# Editing a minibinder against a Leptospira Gp49-like protein

The target is a Gp49-like PF05973 family protein from Leptospira.

Target sequence: MESENRKEHGGWLIQKGSKFCIIAALTESGNSSFFEYFKVLKAGFINGALTSAEKTNFSKLDHFFRRFSETGPWGNETQLKYLEGDIFEFKVKETGLRVTFFYDPQIRGVIVLTHHFIKKSQRTRKEEIERANLIKNSFIKGRKIDE

Starting binder sequence: QKVSYGAARALLVQALGEDDFEDLPEPESEEEALEAIEERSGKKSRERVEKAKAKVRKFFEENAESFKALQ

The two are predicted to dock like this:
Amino acid sequence: MESENRKEHGGWLIQKGSKFCIIAALTESGNSSFFEYFKVLKAGFINGALTSAEKTNFSKLDHFFRRFSETGPWGNETQLKYLEGDIFEFKVKETGLRVTFFYDPQIRGVIVLTHHFIKKSQRTRKEEIERANLIKNSFIKGRKIDE
Amino acid sequence: QKVSYGAARALLVQALGEDDFEDLPEPESEEEALEAIEERSGKKSRERVEKAKAKVRKFFEENAESFKALQ
């Protein structure tokens, strides 16, 4: 049984807390690779169907998102790191998983997750930042904010 | 509604390595961010402080047009 999907601030809701709301970017076409990834990961965790690496990934991301939503950023660069421009990443050191995000330039207290990758993948760091910026630009261009 | 510089605040948190930055306000200018680094540098080495300042200057330089376009 799948849980109901919720939109906030033009993206898919990942975690909401007292200080930050964390959303997954929707591109202009309405797709979110990170949301689909995390949804599958979470379902697998609930159903006991994850590999050891996947269990680590979910547990670390869930902890990071809950912490960030309640406290904001923290100084441990093995977990949370500035990359370039306005792109940051969460890091799961044990598995090499990275999740890039940016602070919403229009709405205070929101971060927007763009995508995930494994640090020793085919793409360079520069290519991953470029991809994050493409997703960011598509998200901002396509979002609708009611006032 | 103000454009948020939340990323600048995040850089300050990471640069200073302080887990108790709950009360650090979001800087609204490069000057405010640099002042916060100096005020909160405490016992940090001068090298670490100057690296933090360099990151903040780079952030504002790289992002000024992007935030302007969204206002």

All structures and outcomes here are computed predictions, and none has been confirmed by experiment.

## Trial 1: Gly6Met + Glu28Thr

Gly6, in the binder's first helix, grazes target Tyr103, and loop residue Glu28 grazes target Arg108. Does this variant improve predicted binding?

Prediction: Yes, a large improvement, and both edits carry forward. Met6 packs against target Phe20, Arg108 and Gly109, while Thr28 makes no lasting contact. Methionine plausibly fills space that glycine leaves empty, though the edits are not tested separately.

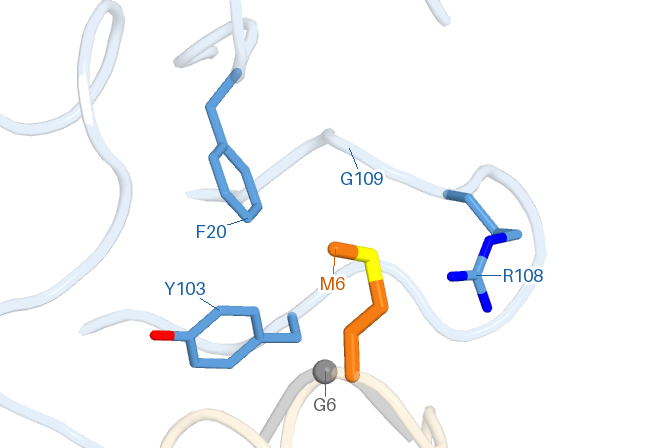
Gly6Met with target Phe20, Tyr103, Arg108 and Gly109; the old side chain is gray, the new one orange and the target's residues blue. Dashes in these pictures mark polar contacts in a single prediction; the text counts only contacts that most of the models share.

## Trial 2: Glu18Asp

Binder loop residue Glu18 brushes target Gly75. Would ordering this variant give me a better binder than the best design so far?

Prediction: No, an equivalent binder, so the edit is set aside. The shorter acid also just brushes Gly75, apparently finding no new partner in this design.

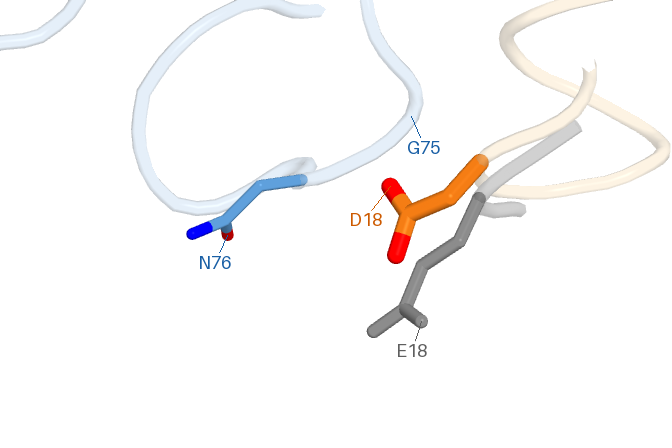
Glu18Asp with target Gly75 and Asn76.

## Trial 3: Glu26Arg

Binder loop residue Glu26 forms a salt bridge with target Arg108. Would swapping in arginine be an upgrade?

Prediction: No, a large downgrade. Arg26 puts a positive charge beside Arg108, probably turning attraction into repulsion.

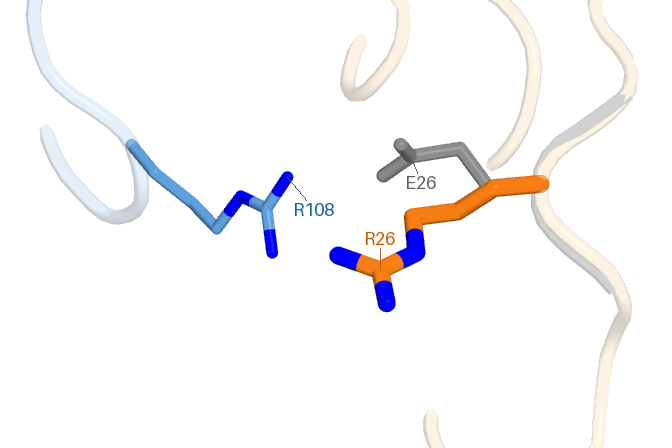
Glu26Arg with target Arg108.

## Trial 4: Glu26Ala

The same binder glutamate, paired with target Arg108, now becomes small and neutral. Which direction does binding move?

Prediction: Downward, though less than with arginine. Ala26 has no stable target contact, which suggests that the salt bridge itself matters.

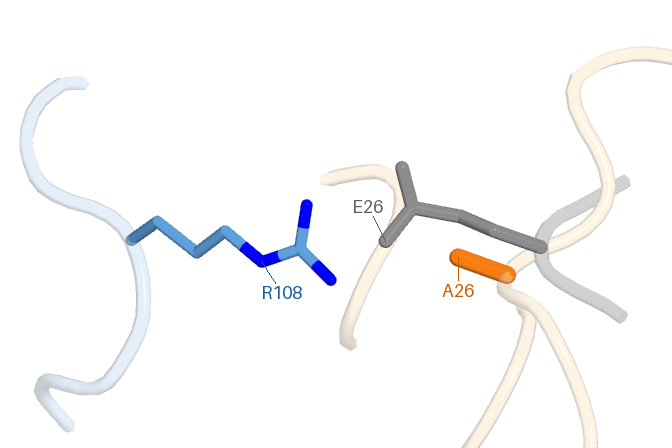
Glu26Ala with target Arg108.

## Trial 5: Gln14Lys

Gln14, in the binder's first helix, hydrogen-bonds to the backbone of target Trp74 and Leu80. Does lysine here do anything to binding?

Prediction: Yes, it weakens it greatly. Lys14 keeps those bonds and adds one to target Gly75, plus a salt bridge with target Glu77. However, binder Lys55 loses its own bridge to Glu77, and binder Lys58 its bond to target Leu83. The new charge may displace existing partners.

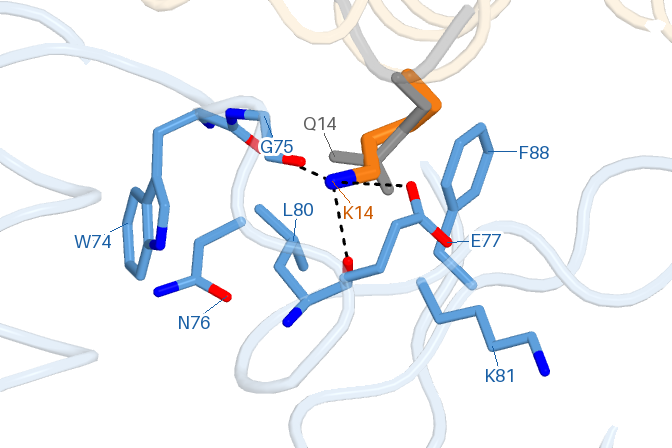
Gln14Lys with target Trp74, Gly75, Glu77 and Leu80.

## Trial 6: Tyr5Leu + Phe21Lys

Tyr5, in the binder's first helix, has no regular target contact, while loop residue Phe21 rests on target Phe20 and Pro73. Is this variant an improvement?

Prediction: Yes, an improvement, and both edits join the best design so far. Neither new residue holds a contact. Elsewhere, binder Ala10 regains packing on Pro73, and binder Arg9 no longer sits near the like charge of target Arg108. The benefit may be indirect.

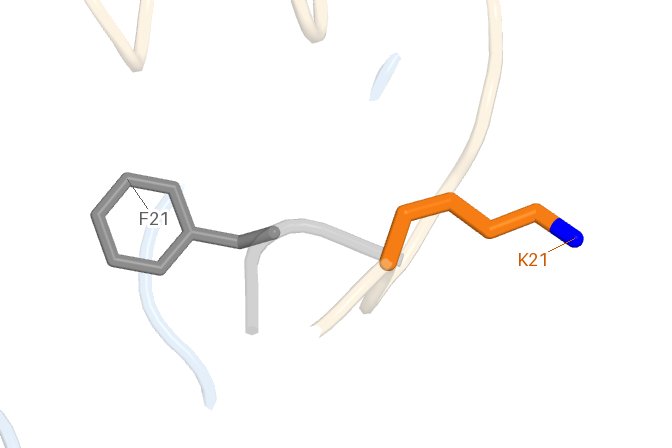
Phe21Lys, with the old binder laid onto the new pose and no target residue near enough to draw.

## Trial 7: Phe59Met + Asn63Gln

In the binder's third helix, Phe59 packs against target Tyr82, and Asn63 hydrogen-bonds to the backbone of target Gly85. Would ordering this pair get me a better binder?

Prediction: No, a much worse binder, with no reliable docked structure. Losing the aromatic ring or lengthening the amide could each be responsible.

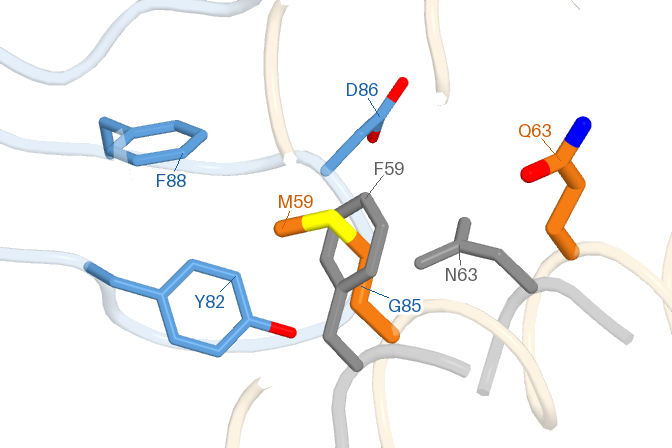
Phe59Met + Asn63Gln with target Tyr82, Gly85, Asp86 and Phe88.

## Trial 8: Leu11Met + Glu62Leu

Leu11, in the binder's first helix, leans on target Tyr82. Glu62, in the third, hydrogen-bonds to target Tyr82 and Gly85 but lies near the negative Glu84. Would these swaps be an upgrade?

Prediction: No, a downgrade. Met11 still touches Tyr82, and Leu62 trades hydrogen bonds for packing on Glu84 and Gly85. Binder Lys58 loses its bond to target Leu83. Either new side chain may fit less well.

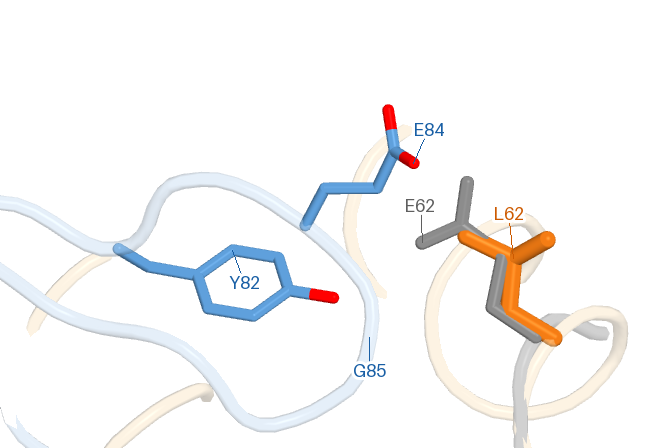
Glu62Leu with target Tyr82, Glu84 and Gly85.

## Trial 9: Gln14His + Phe59Trp

Binder Gln14 now touches target Glu77 and hydrogen-bonds to the backbone of target Tyr82, the residue under binder Phe59. Which way does binding move?

Prediction: Sharply downward. The complex is too uncertain to read contacts from, though bulkier rings may crowd the area around Tyr82.

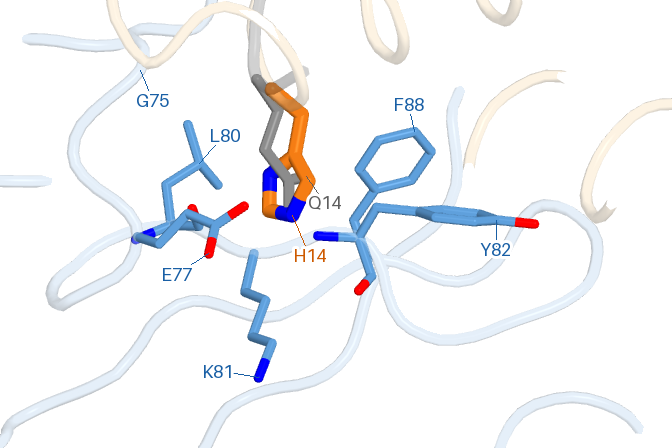
Gln14His, laid onto the earlier design's pose, with target Glu77, Leu80, Lys81 and Tyr82.

## Trial 10: Val3Asn + Leu11Tyr

Val3, in the binder's opening loop, packs against target Asp86, and binder Leu11 against target Tyr82. Do these edits affect binding at all?

Prediction: Yes, they weaken it greatly. Asn3 hydrogen-bonds to the backbone of target Asp104 and Ile107, and Tyr11 stays on Tyr82. Binder Ser4 and Lys58 lose contacts, so the new bonds may come at the cost of shifting the binder.

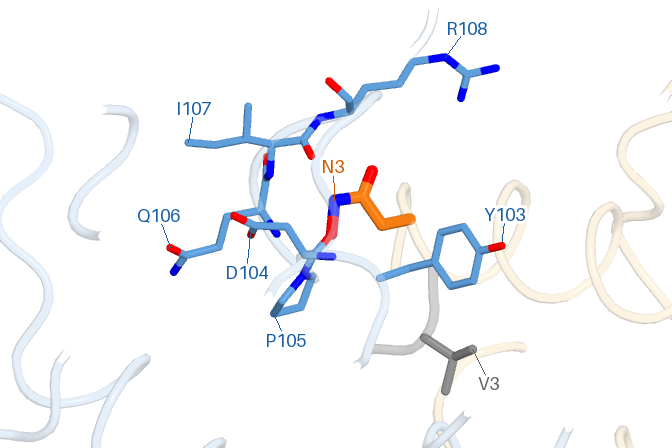
Val3Asn, with the old binder laid onto the new pose, beside target Asp104, Pro105, Ile107 and Arg108.

## Trial 11: Ala7Met + Leu11Gly

In the binder's first helix, Ala7 nestles against target Phe88 and Tyr103, and Leu11 against target Tyr82. Does this variant represent an improvement?

Prediction: No, a large regression. Met7 leaves Phe88 and touches target Asp86 and Tyr103, while Gly11 loses contact. Methionine may be too long here, and glycine both removes packing and tends to loosen helices.

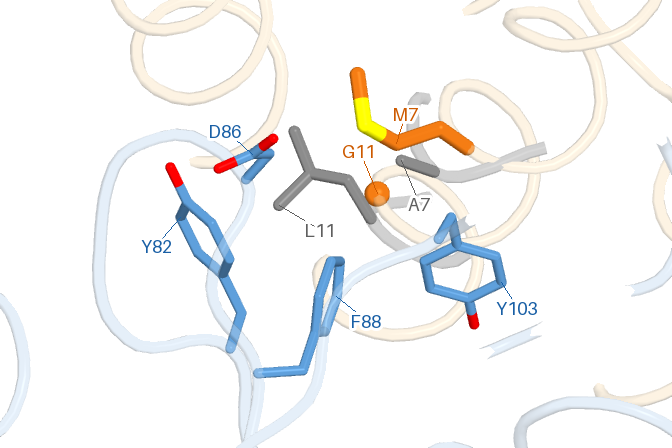
Ala7Met + Leu11Gly with target Tyr82, Asp86, Phe88 and Tyr103.

## Trial 12: Leu11Val + Val13Ser

Binder Leu11 meets target Tyr82, and nearby Val13 meets target Pro73 and Trp74. Would I get a better binder by ordering these edits?

Prediction: No, an equivalent one, and neither edit is kept. Val11 packs on both Tyr82 and target Phe88, while Ser13 loses contact. Either both changes are mild or they cancel out.

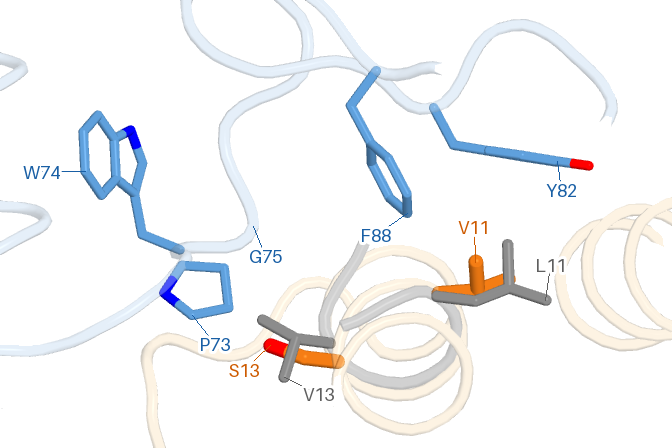
Leu11Val + Val13Ser with target Pro73, Trp74, Tyr82 and Phe88.

## Trial 13: Glu62Ala

Binder Glu62 hydrogen-bonds to target Tyr82 and Gly85, close to target Glu84. Suppose someone swapped in alanine. Would that be an upgrade?

Prediction: No, more of a wash, so Glu62 stays. Ala62 only skims Gly85. Relief from repulsion may offset the lost bonds, so their loss alone is unlikely to explain trial 8.

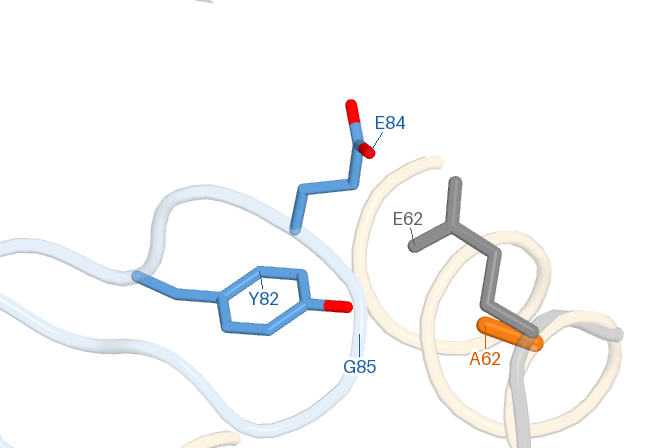
Glu62Ala with target Tyr82, Glu84 and Gly85.

## Trial 14: Met6Gly + Asp20Ala

Binder Met6 packs against target Phe20, Arg108 and Gly109, and loop residue Asp20 lightly touches target Thr71 and Pro73. Where does binding go?

Prediction: Steeply downward. Gly6 merely grazes target Tyr103, and Ala20 holds no contact. Together with trial 1 this points to Met6 packing, although neither trial isolates it.

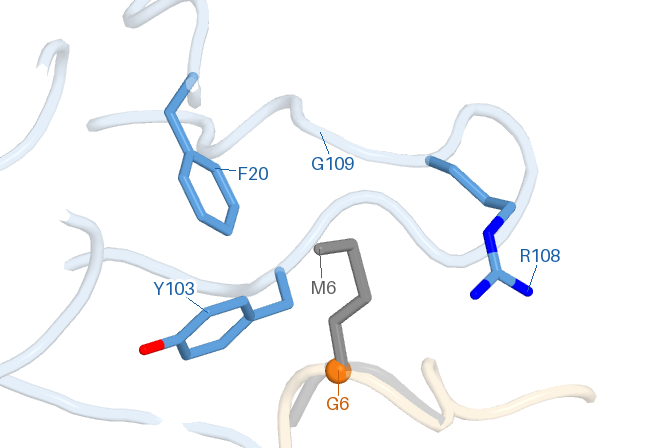
Met6Gly with target Phe20, Tyr103, Arg108 and Gly109.

## Trial 15: Leu5Lys

Binder Leu5 has no consistent contact with the target. Does lysine do anything to binding?

Prediction: Not really; it is neutral, and Leu5 stays. Lys5 only brushes target Arg108, probably too lightly for its charge to matter.

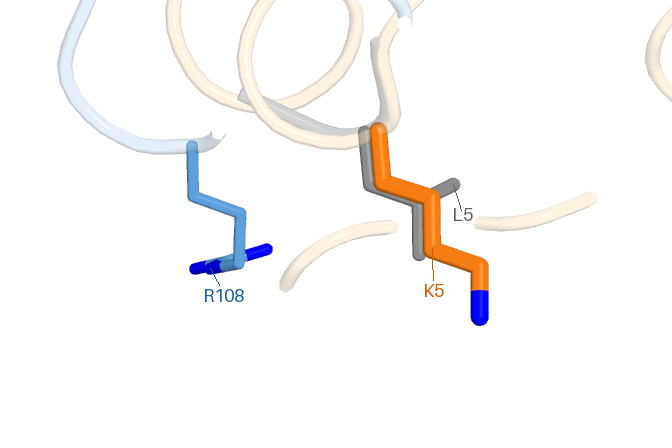
Leu5Lys with target Arg108.

## Trial 16: Glu26Ile + Phe59Trp

Binder Glu26 pairs with target Arg108, and binder Phe59 packs against target Tyr82. Is this variant an improvement?

Prediction: No, a large regression. Ile26 cannot form the salt bridge, a likely cost given trial 4. Trp59 keeps Tyr82 and hydrogen-bonds to the backbone of target Gly85, but neighboring binder Lys58 loses contact with target Leu83 and Glu84.

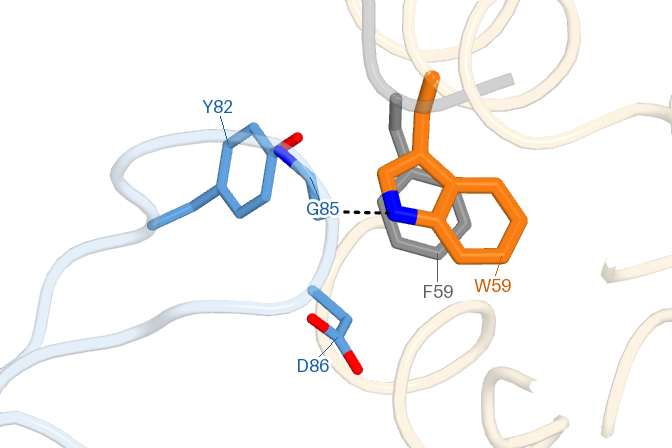
Phe59Trp with target Tyr82, Gly85 and Asp86.

## Trial 17: Val13Ile + Phe59Asp

Binder Val13 lies against target Pro73 and Trp74, and binder Phe59 against target Tyr82. Would ordering this variant give me a better binder?

Prediction: No, a far worse one, without a dependable bound structure. Aspartate is the likelier cause, since it replaces a hydrophobic ring with a negative charge near target Glu84 and Asp86.

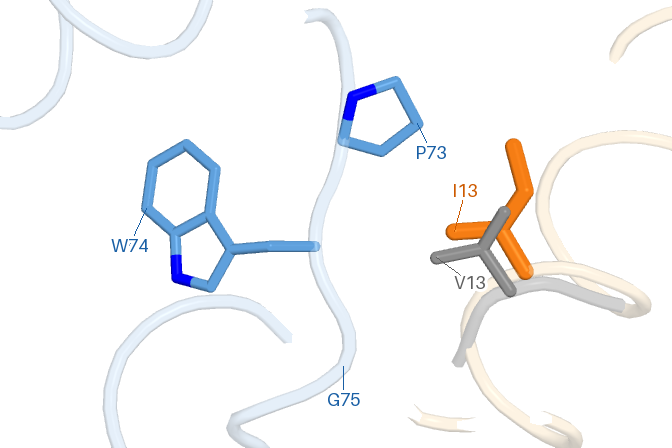
Val13Ile with target Pro73, Trp74 and Gly75.

## Trial 18: Glu18Asp

The edit from trial 2 returns in a binder carrying Leu5 and Lys21, where Glu18 has no settled target contact. Would it be an upgrade here?

Prediction: Yes, an upgrade, and it is kept. Asp18 forms a salt bridge with target Arg67, packs on Trp74 and hydrogen-bonds to the Gly75 backbone. Binder Lys21 also bonds to the backbone of target Thr71. The edits from trial 6 may let this loop settle where the shorter acid fits.

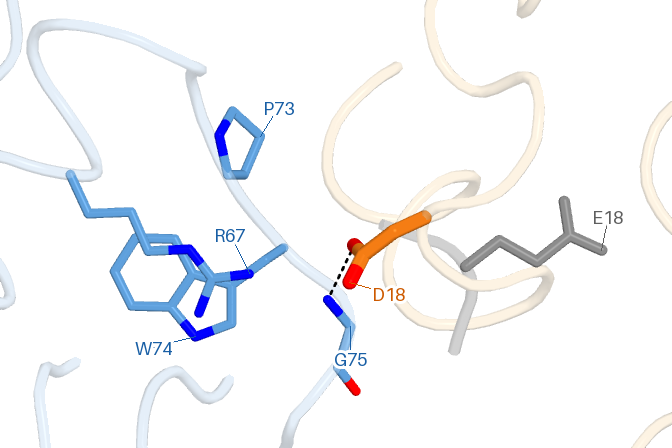
Glu18Asp with target Arg67, Pro73, Trp74 and Gly75.

## Trial 19: Lys2Gly + Ala7His

Lys2, in the binder's opening loop, skims target Pro105, while binder Ala7 sits against target Phe88 and Tyr103. Which direction does binding move?

Prediction: Far downward, and the binder cannot be placed with confidence. As with methionine in trial 11, a larger residue may not fit at position 7, though Gly2 could contribute.

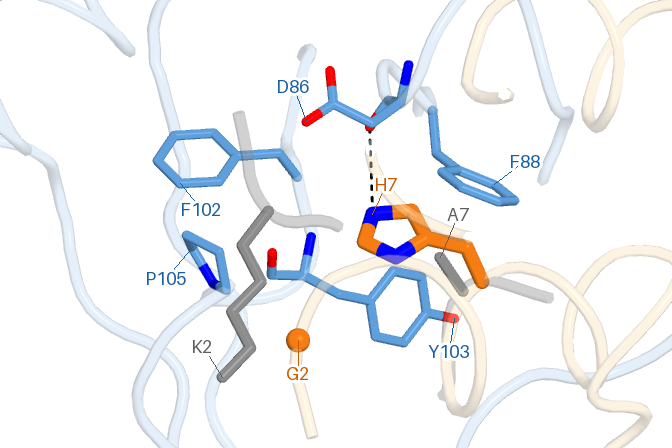
Lys2Gly + Ala7His with target Asp86, Phe88, Tyr103 and Pro105.

## What does this target want from a binder?

The best design overall comes from trial 18 and carries Tyr5Leu + Gly6Met + Glu18Asp + Phe21Lys + Glu28Thr. Its modelled interface is confident, and it is predicted to bind far better than the start.

Final binder sequence: QKVSLMAARALLVQALGDDDKEDLPEPTSEEEALEAIEERSGKKSRERVEKAKAKVRKFFEENAESFKALQ

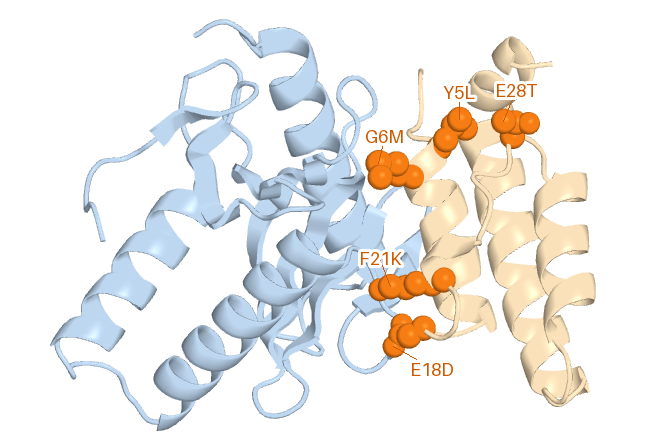
The final complex, with the target pale blue, the binder pale orange and side chains that differ from the start as orange spheres.

The predictions favor a first helix whose hydrophobic side chains match the available space: long Met6 against target Phe20, Tyr103 and Arg108, small Ala7 and Ala10 against target Phe88 and Tyr103, and leucine or perhaps valine at 11 against target Tyr82. They also favor Phe59 on Tyr82, although it is only ever replaced alongside another edit.

Among polar residues, they favor neutral Gln14 for the target's backbone, Glu26 opposite target Arg108, and Asp18 opposite target Arg67 once Leu5 and Lys21 are present. Binder positions 5 and 62 tolerate some change.

The predictions argue against removing or reversing the charge at binder position 26 and against lysine at 14. Less certainly, they disfavor bulk at 7, glycine at 6 or 11, and replacing Phe59.